The binder covers a largely helical surface of a tetratricopeptide repeat protein from Enterococcus, where aliphatic and aromatic side chains lie among lysines, an arginine and a histidine. The starting design, a 93-residue minibinder, meets this surface with its second helix, its third helix and the loop between them. All structures and binding effects described here are computed, and none has been measured.

Target sequence: MDKYLLNSTYIPLLISAKSCLEKRDFYLANKKILSAIHACFDRPEAYNLLGICYELQGKRKEAIKYFRISYFYDQSFVPASVNLQRIIENINKEIDFGI

Starting binder sequence: NKKEKKIAKKTIKKAKKLAKKAKKLKAKANGTEEDIDKILELLQEGLDAIGDYFDALLPIDDPDYPTKPIKPDPNVKAVLDAFKELYNILRQQ

The predicted pose of the binder on its target:
């Protein structure tokens, strides 16, 4: 049952949200990311994208909040720790979408 | 410890207020796009509250940040359980 939501809803929403972020459509990206979280509350990927969504809008404090939530749900999810380190230390590295 | 318990209690109160709003929303919801948007708005408010709670536990200016994970101690678990209640209400049919 949870595998069905993951493959039928969560992952497609993440892919669509990443596309929206690349086009800088933050309203639609945010809606798709929240829909993914609504489907799968305790996975790190959607929170990482939410952090990126806020970072690209220049909302650094909010971005850190969501990267930290991503890291909380899965400390082995490298993209969240990379993005946290990058944004806090001002490291000039590419955003890690994690997908 | 005493400060962490106070922050947790405040955050749990926020979660319960959001859960009350969610129950009211779900009682009237008809699956419209407007209803879905309201569900997502309440979800966003809950996530913001969790983030604010984590910031209070480990501020960005802490020398251990960001390498120190938030540990799921009894206070953290109680906070997350309160928001899990909100999540379950929002997810119900």

Each step makes one or more swaps in the incumbent, the best design so far, and is judged against it. Swaps always name binder residues.

## Step 1: L40→M

L40, in the binder's second helix, rests against target L34. Introducing L40→M leaves the predicted affinity for the target about unchanged. The methionine keeps L34 and extends to target S35 and H38, while binder F54 loses its backbone hydrogen bond to target R68. The site seems to accept a longer nonpolar chain without rewarding it, and the starting design remains the incumbent.

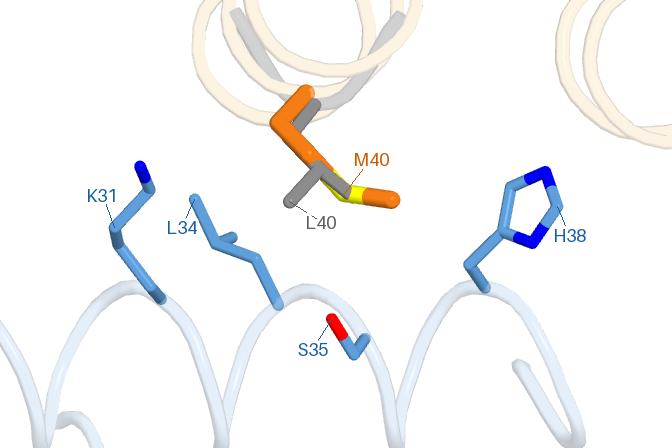
L40→M beside target K31, L34, S35 and H38, with the old side chain in gray, the new one in orange and target residues in blue. In every panel, a dashed line is a polar contact in that particular model; the text goes by what most predictions agree on, which may be fewer bonds.

## Step 2: D52→Y

Binder D52, further along that helix, forms a salt bridge with target K65. Introduce D52→Y and what you get is a decline in predicted binding, so the swap is dropped. The tyrosine only grazes K65. The likely cost is giving up a charge pair without gaining a useful contact in return.

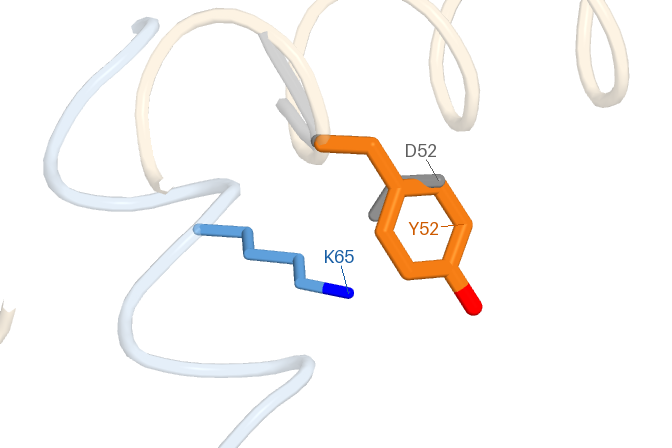
D52→Y beside target K65.

## Step 3: L40→K + D48→K

Binder L40 lies on target L34, and D48, also in the second helix, hydrogen-bonds to target Y66. With L40→K + D48→K, the binder is predicted to bind less tightly, and the incumbent stays. K40 keeps L34 and hydrogen-bonds to target S35, but K48 hardly reaches target K65 or Y66. The lost bond to Y66 may matter, as may adding positive charge to a face that meets target lysines, though the swaps are not tested apart.

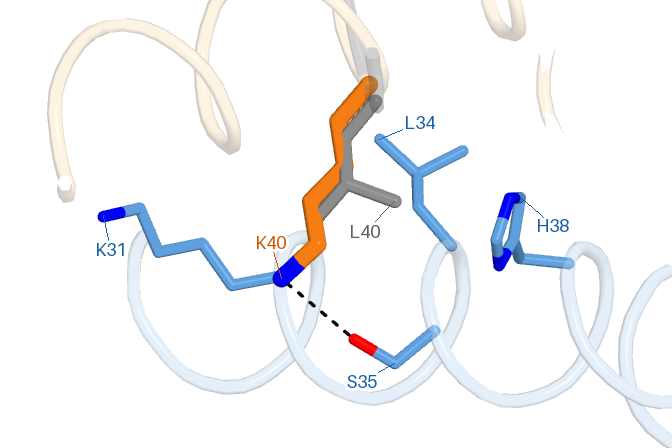
L40→K beside target K31, L34, S35 and H38.

## Step 4: L43→V + L90→G

Binder L43 sits against target I37 and H38, while L90, near the end of the third helix, makes a backbone hydrogen bond to H38. For the L43→V + L90→G variant, the modelled interface binds worse, and neither swap is kept. G90 preserves the backbone bond, but V43 loses both partners and merely brushes target L34. Valine may be too short here, and glycine may also loosen the helix.

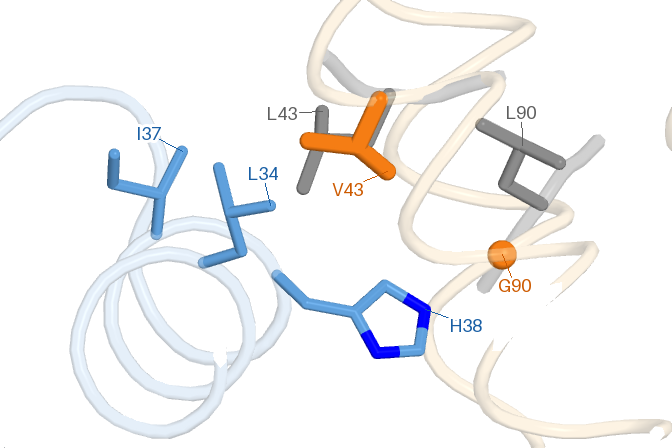
L43→V + L90→G beside target L34, I37 and H38.

## Step 5: L58→F + R91→L

The backbone of L58, in the binder's loop, hydrogen-bonds to target R68. R91, in the third helix, lightly touches target L5, H38 and A39. The L58→F + R91→L variant is predicted to bind far worse and is discarded. F58 keeps the bond and adds target F72, and L91 settles against H38. Elsewhere, binder I50 leaves target I69, binder Y65 leaves target I64, and binder L90 loses its bond to H38. Such scattered losses suggest a shift in how the binder sits, which cannot be pinned on either swap.

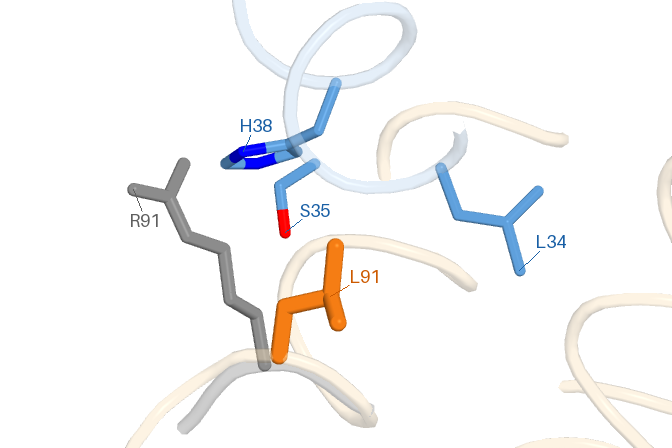
R91→L beside target L34, S35 and H38, with the old binder laid onto the new pose.

## Step 6: Q44→S + F54→Q

Both positions are in the second helix. Binder Q44 hydrogen-bonds to target N30 and Y66 and leans on L34; binder F54 covers target I69 and F72, with a backbone bond to R68. Introducing Q44→S + F54→Q sharply decreases the predicted affinity, so the incumbent holds. S44 has no lasting contact with the target. Q54 retains the old partners and adds a bond to the backbone of R68, but puts an amide on a nonpolar patch. Either the shortened reach or the added polarity could be responsible.

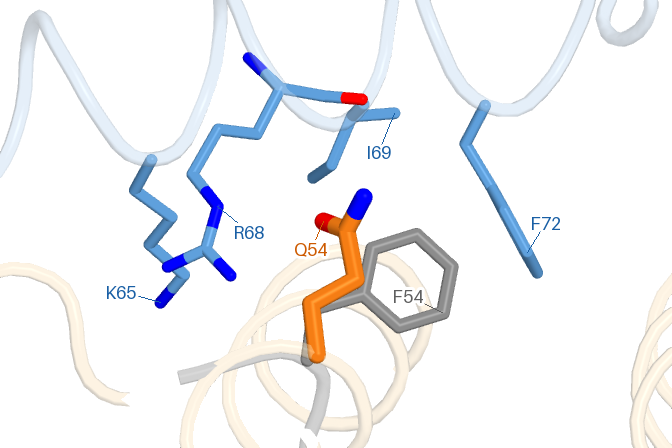
F54→Q beside target K65, R68, I69 and F72.

## Step 7: F54→V + L58→A

Binder F54 lies over target I69 and F72, and both it and L58 bond to target R68 through the backbone. Introduce F54→V + L58→A and the result is a steep decline in predicted binding; the pair is set aside. The backbone bonds survive, but V54 touches R68 and F72 without reaching I69. Binder Q44 also loses target N30 and L34, and binder D52 loses its salt bridge. Shrinking two hydrophobic side chains probably removes support for this part of the interface.

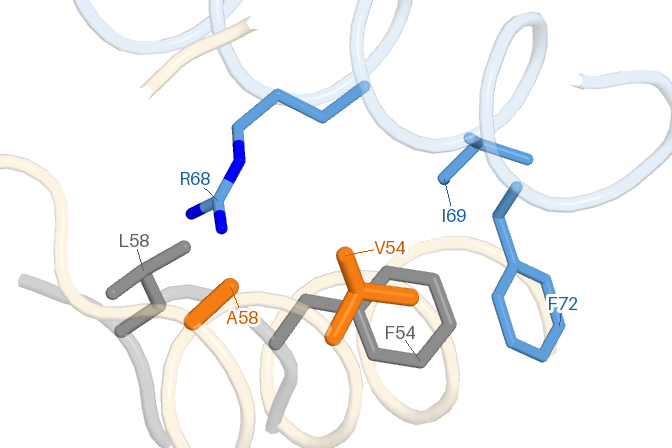
F54→V + L58→A beside target R68, I69 and F72.

## Step 8: L47→I

Binder L47, in the second helix, nestles against target I37 and Y47. With L47→I, the binder is predicted to bind more tightly, and this design becomes the incumbent. The isoleucine keeps both partners and adds target Y66. Next door, binder D48 gains a salt bridge to target K65 and closer contact with Y66. Since leucine and isoleucine are equal in size, the benefit likely comes from shape: branching nearer the backbone seems to suit this tyrosine-lined site.

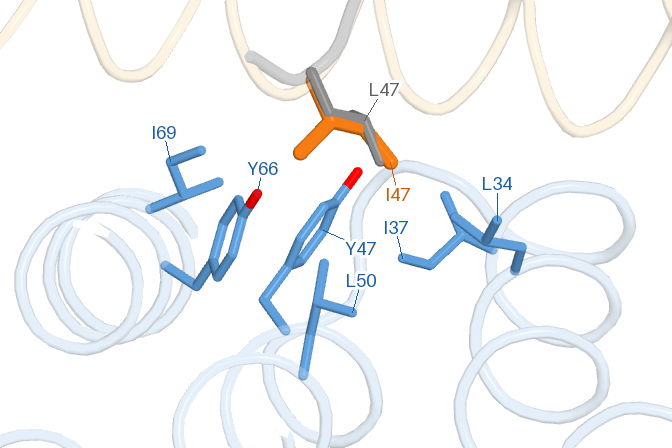
L47→I beside target L34, I37, Y47, L50, Y66 and I69.

## Step 9: P63→Q + Y87→T

P63, in the binder's loop, makes no consistent contact with the target, and Y87, in the third helix, rests on target F41 in the incumbent. For the P63→Q + Y87→T variant, the computed interface binds better, and both swaps are carried forward.

Q63 just skims target R68, and T87 still touches F41. Binder I47 now reaches target L50, binder I60 meets R68, and binder Y65 trades R68 for target Q85. Binder Q44 loses its bond to target N30, and binder P66 leaves target I88. A freer loop or a smaller residue against F41 may let the binder settle differently, but the local contacts do not explain the gain.

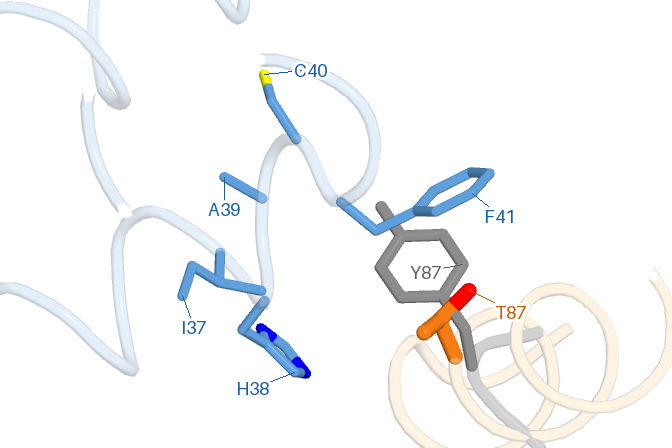
Y87→T beside target I37, H38, A39, C40 and F41.

## Step 10: I47→D + Y65→I

Binder I47 is surrounded by target I37, Y47, L50 and Y66. Y65, in the binder's loop, spreads over target L84, Q85, I88 and E89. The I47→D + Y65→I variant is expected to bind far worse and is not kept. D47 hydrogen-bonds to target Y47 and still touches Y66 but loses I37 and L50, while I65 retains only I88. Burying a carboxylate among nonpolar groups is a plausible cause, since it must shed water to enter, though the loop swap may contribute.

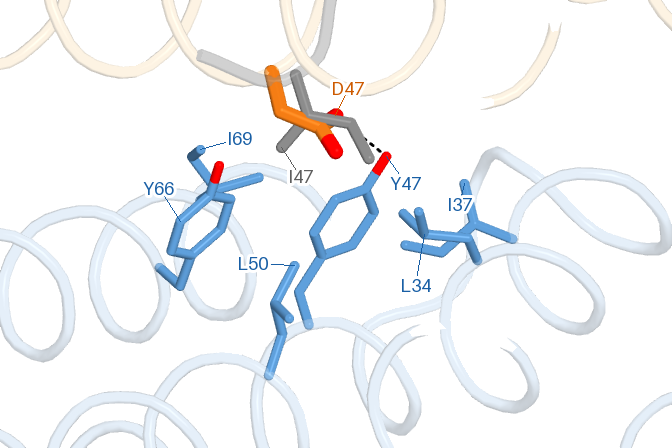
I47→D beside target L34, I37, Y47, L50, Y66 and I69.

## Step 11: D61→N + R91→M

Binder D61, in the loop, has only slight contact with target K61. Binder R91 now lies against target H38 and hydrogen-bonds to its backbone. Introducing D61→N + R91→M decreases the predicted affinity, leaving the incumbent in place. N61 falls out of contact, and M91 touches H38 without the hydrogen bond. Both swaps remove a charge, so the loss of that bond or of a weak attraction to K61 could account for the result.

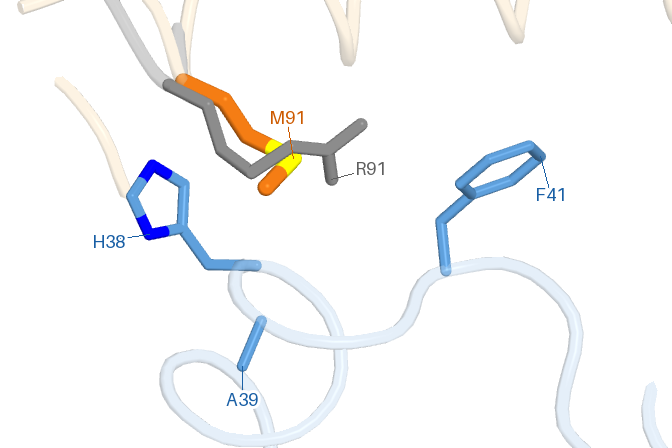
R91→M beside target H38, A39 and F41.

## Step 12: L40→F

In the incumbent, binder L40 touches target K31 and L34. Introduce L40→F and you get no real shift in predicted binding, so leucine stays. The ring contacts target L34, S35 and H38, as methionine did, and binder L80 picks up target Y73. Covering L34 appears to be enough at this position, with extra bulk bringing no return.

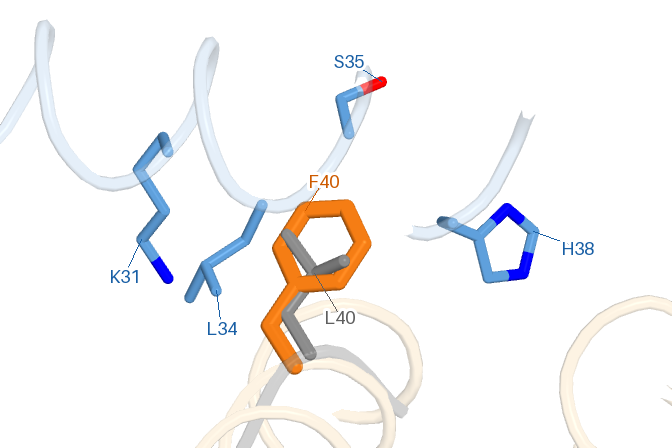
L40→F beside target K31, L34, S35 and H38.

## Step 13: D52→F

Binder D52 still pairs with target K65. With D52→F, the binder is predicted to bind about as tightly, and the incumbent is unchanged. The ring lies against K65, as does binder D55, while binder D48 loses its own salt bridge to that lysine. Nonpolar contact with the lysine's chain may offset the lost charge pairing. Tyrosine made little such contact in step 2, although it was tried in an earlier incumbent, so the hydroxyl need not be the difference.

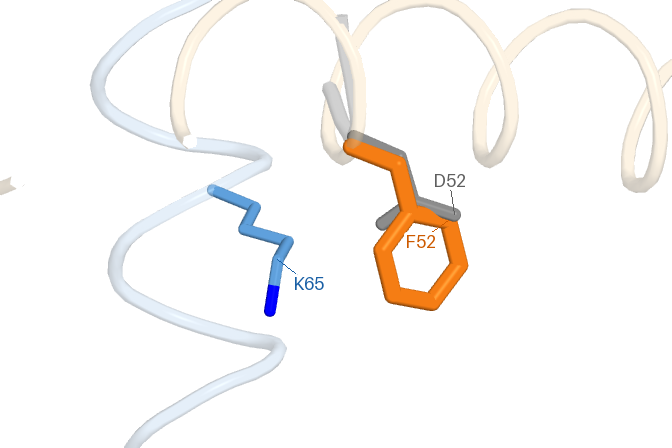
D52→F beside target K65.

## Step 14: F54→M + L90→I

Binder F54 covers target I69 and F72, and the backbone of L90 bonds to target H38. For the F54→M + L90→I variant, the modelled interface binds far worse, and both swaps are dropped. M54 keeps the same partners, while I90 touches H38 but loses the hydrogen bond. These modest changes hardly explain so large a fall. A flexible methionine may substitute poorly for a flat ring, or the β-branched isoleucine may disturb the helix end.

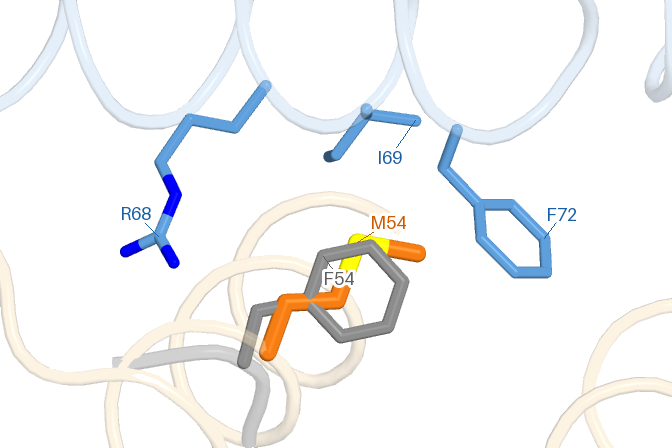
F54→M beside target R68, I69 and F72.

## Step 15: D48→E + K84→E

Binder D48 forms a salt bridge with target K65 and both touches and hydrogen-bonds to Y66. K84, in the third helix, lies on target F41. The D48→E + K84→E variant is predicted to bind about equally well and is not adopted. E48 retains only faint contact with Y66, and E84 still meets F41. The bonds made by D48 may be dispensable, or new loop contacts, from binder P66 to target I88 and binder T67 to target L84, may compensate.

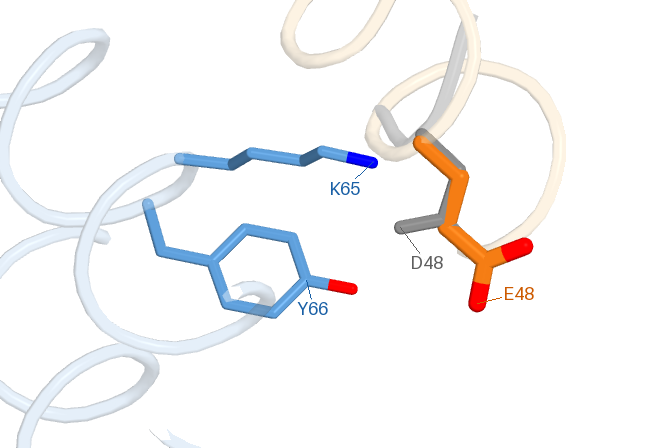
D48→E beside target K65 and Y66.

## Step 16: Y65→R

Binder Y65 lies across target L84, Q85, I88 and E89. Introducing Y65→R leaves the predicted affinity essentially unchanged, and tyrosine is retained. The arginine finds no stable partner, although binder P66 gains contact with E89. The tyrosine's broad footprint therefore seems to contribute little, which points to I47→D as the likelier cause of the fall in step 10.

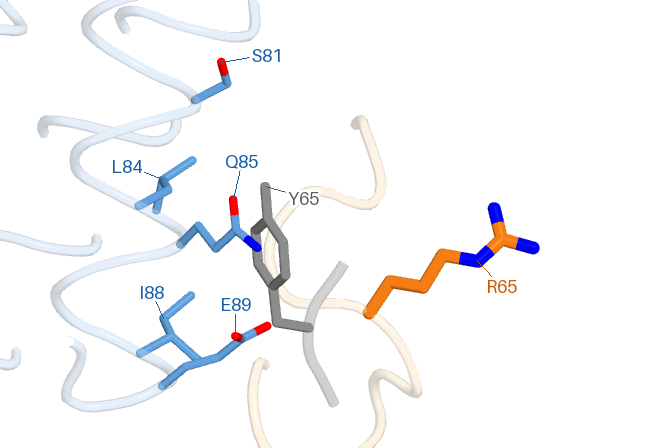
Y65→R beside target S81, L84, Q85, I88 and E89.

## Step 17: I60→V + F83→L

I60, in the binder's loop, fits against target I64, R68 and I88, and F83, in the third helix, meets target F41. Introduce I60→V + F83→L and predicted binding declines, so the incumbent stands. V60 is left just brushing I64, and L83 scarcely reaches F41. Both replacements remain hydrophobic but are smaller, so lost reach at one or both sites is the likely reason.

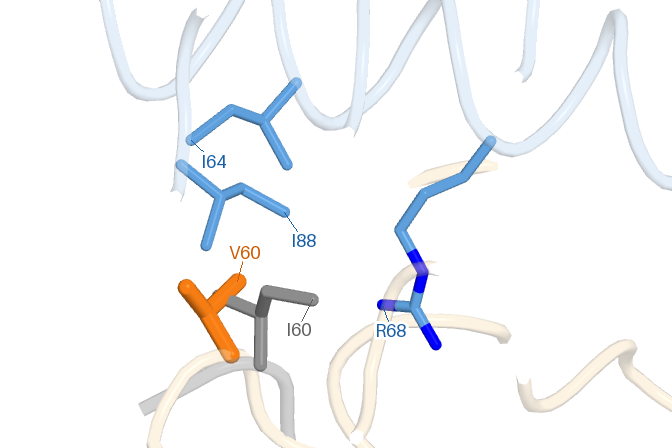
I60→V beside target I64, R68 and I88.

## Step 18: D52→N + L80→N

Binder D52 pairs with target K65, and L80, in the third helix, rests on target F72. With D52→N + L80→N, the binder is expected to bind less tightly, and neither swap is kept. N52 makes a neutral hydrogen bond in place of the salt bridge. N80 stays against F72 and hydrogen-bonds to target Y73. The new bonds probably fail to repay the lost charge pair, the lost nonpolar cover on F72, or both.

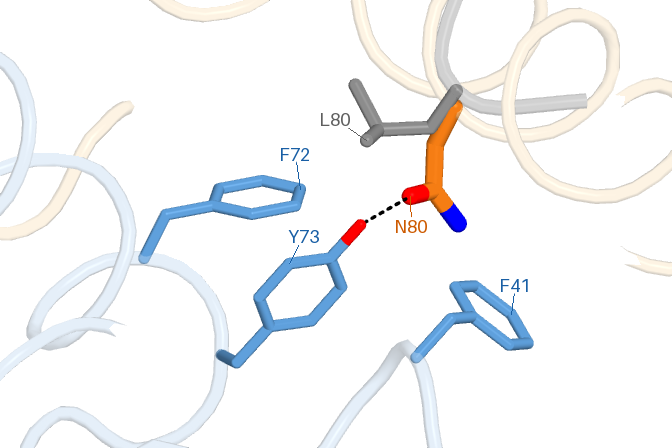
L80→N beside target F41, F72 and Y73.

## The final design

The best design is the incumbent from step 9, carrying L47→I + P63→Q + Y87→T. It is predicted to bind far better than the starting design, and its interface is modelled with confidence.

Final binder sequence: NKKEKKIAKKTIKKAKKLAKKAKKLKAKANGTEEDIDKILELLQEGIDAIGDYFDALLPIDDQDYPTKPIKPDPNVKAVLDAFKELTNILRQQ

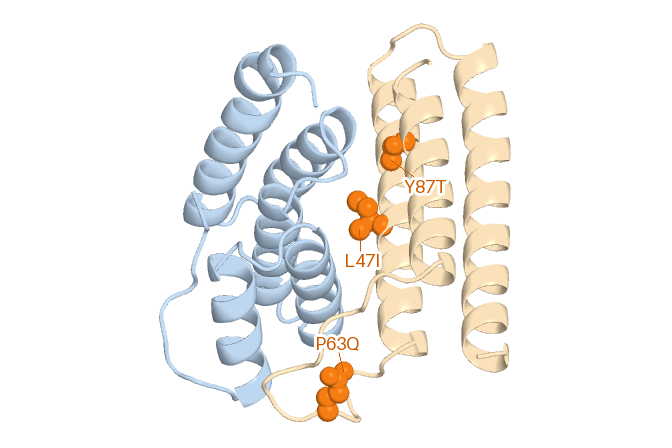
The whole final complex, with the target in pale blue, the binder in pale orange and the side chains that differ from the start as orange spheres.

## What this target wants

The predictions favor well-fitted hydrophobic side chains along the binder's second helix. The clearest case is isoleucine at 47, among target I37, Y47, L50 and Y66. They also favor keeping binder F54 over target I69 and F72, binder L43 against target I37 and H38, binder I60 by target I64 and I88, binder L80 on target F72, and binder F83 on target F41. Those five were changed only in pairs, so their individual importance is inferred. Binder Q63 and T87 are likewise supported only together.

Around this core, the favored design sets binder D37, D48, D52 and D55 against target K31, K65 and R68. It also has hydrogen bonds from binder Q44 to target Y66, and from binder L90 and R91 to target H38. There is some latitude: position 40 tolerates methionine or phenylalanine, 52 phenylalanine, 65 arginine, and 48 and 84 glutamate together.

The predictions argue against shrinking the core side chains, placing charged or polar groups on the nonpolar patches, adding lysines opposite the target's basic residues, and using tyrosine at 52. They favor shape and matching chemistry over extra contacts, which repeatedly appear here without any predicted gain in binding.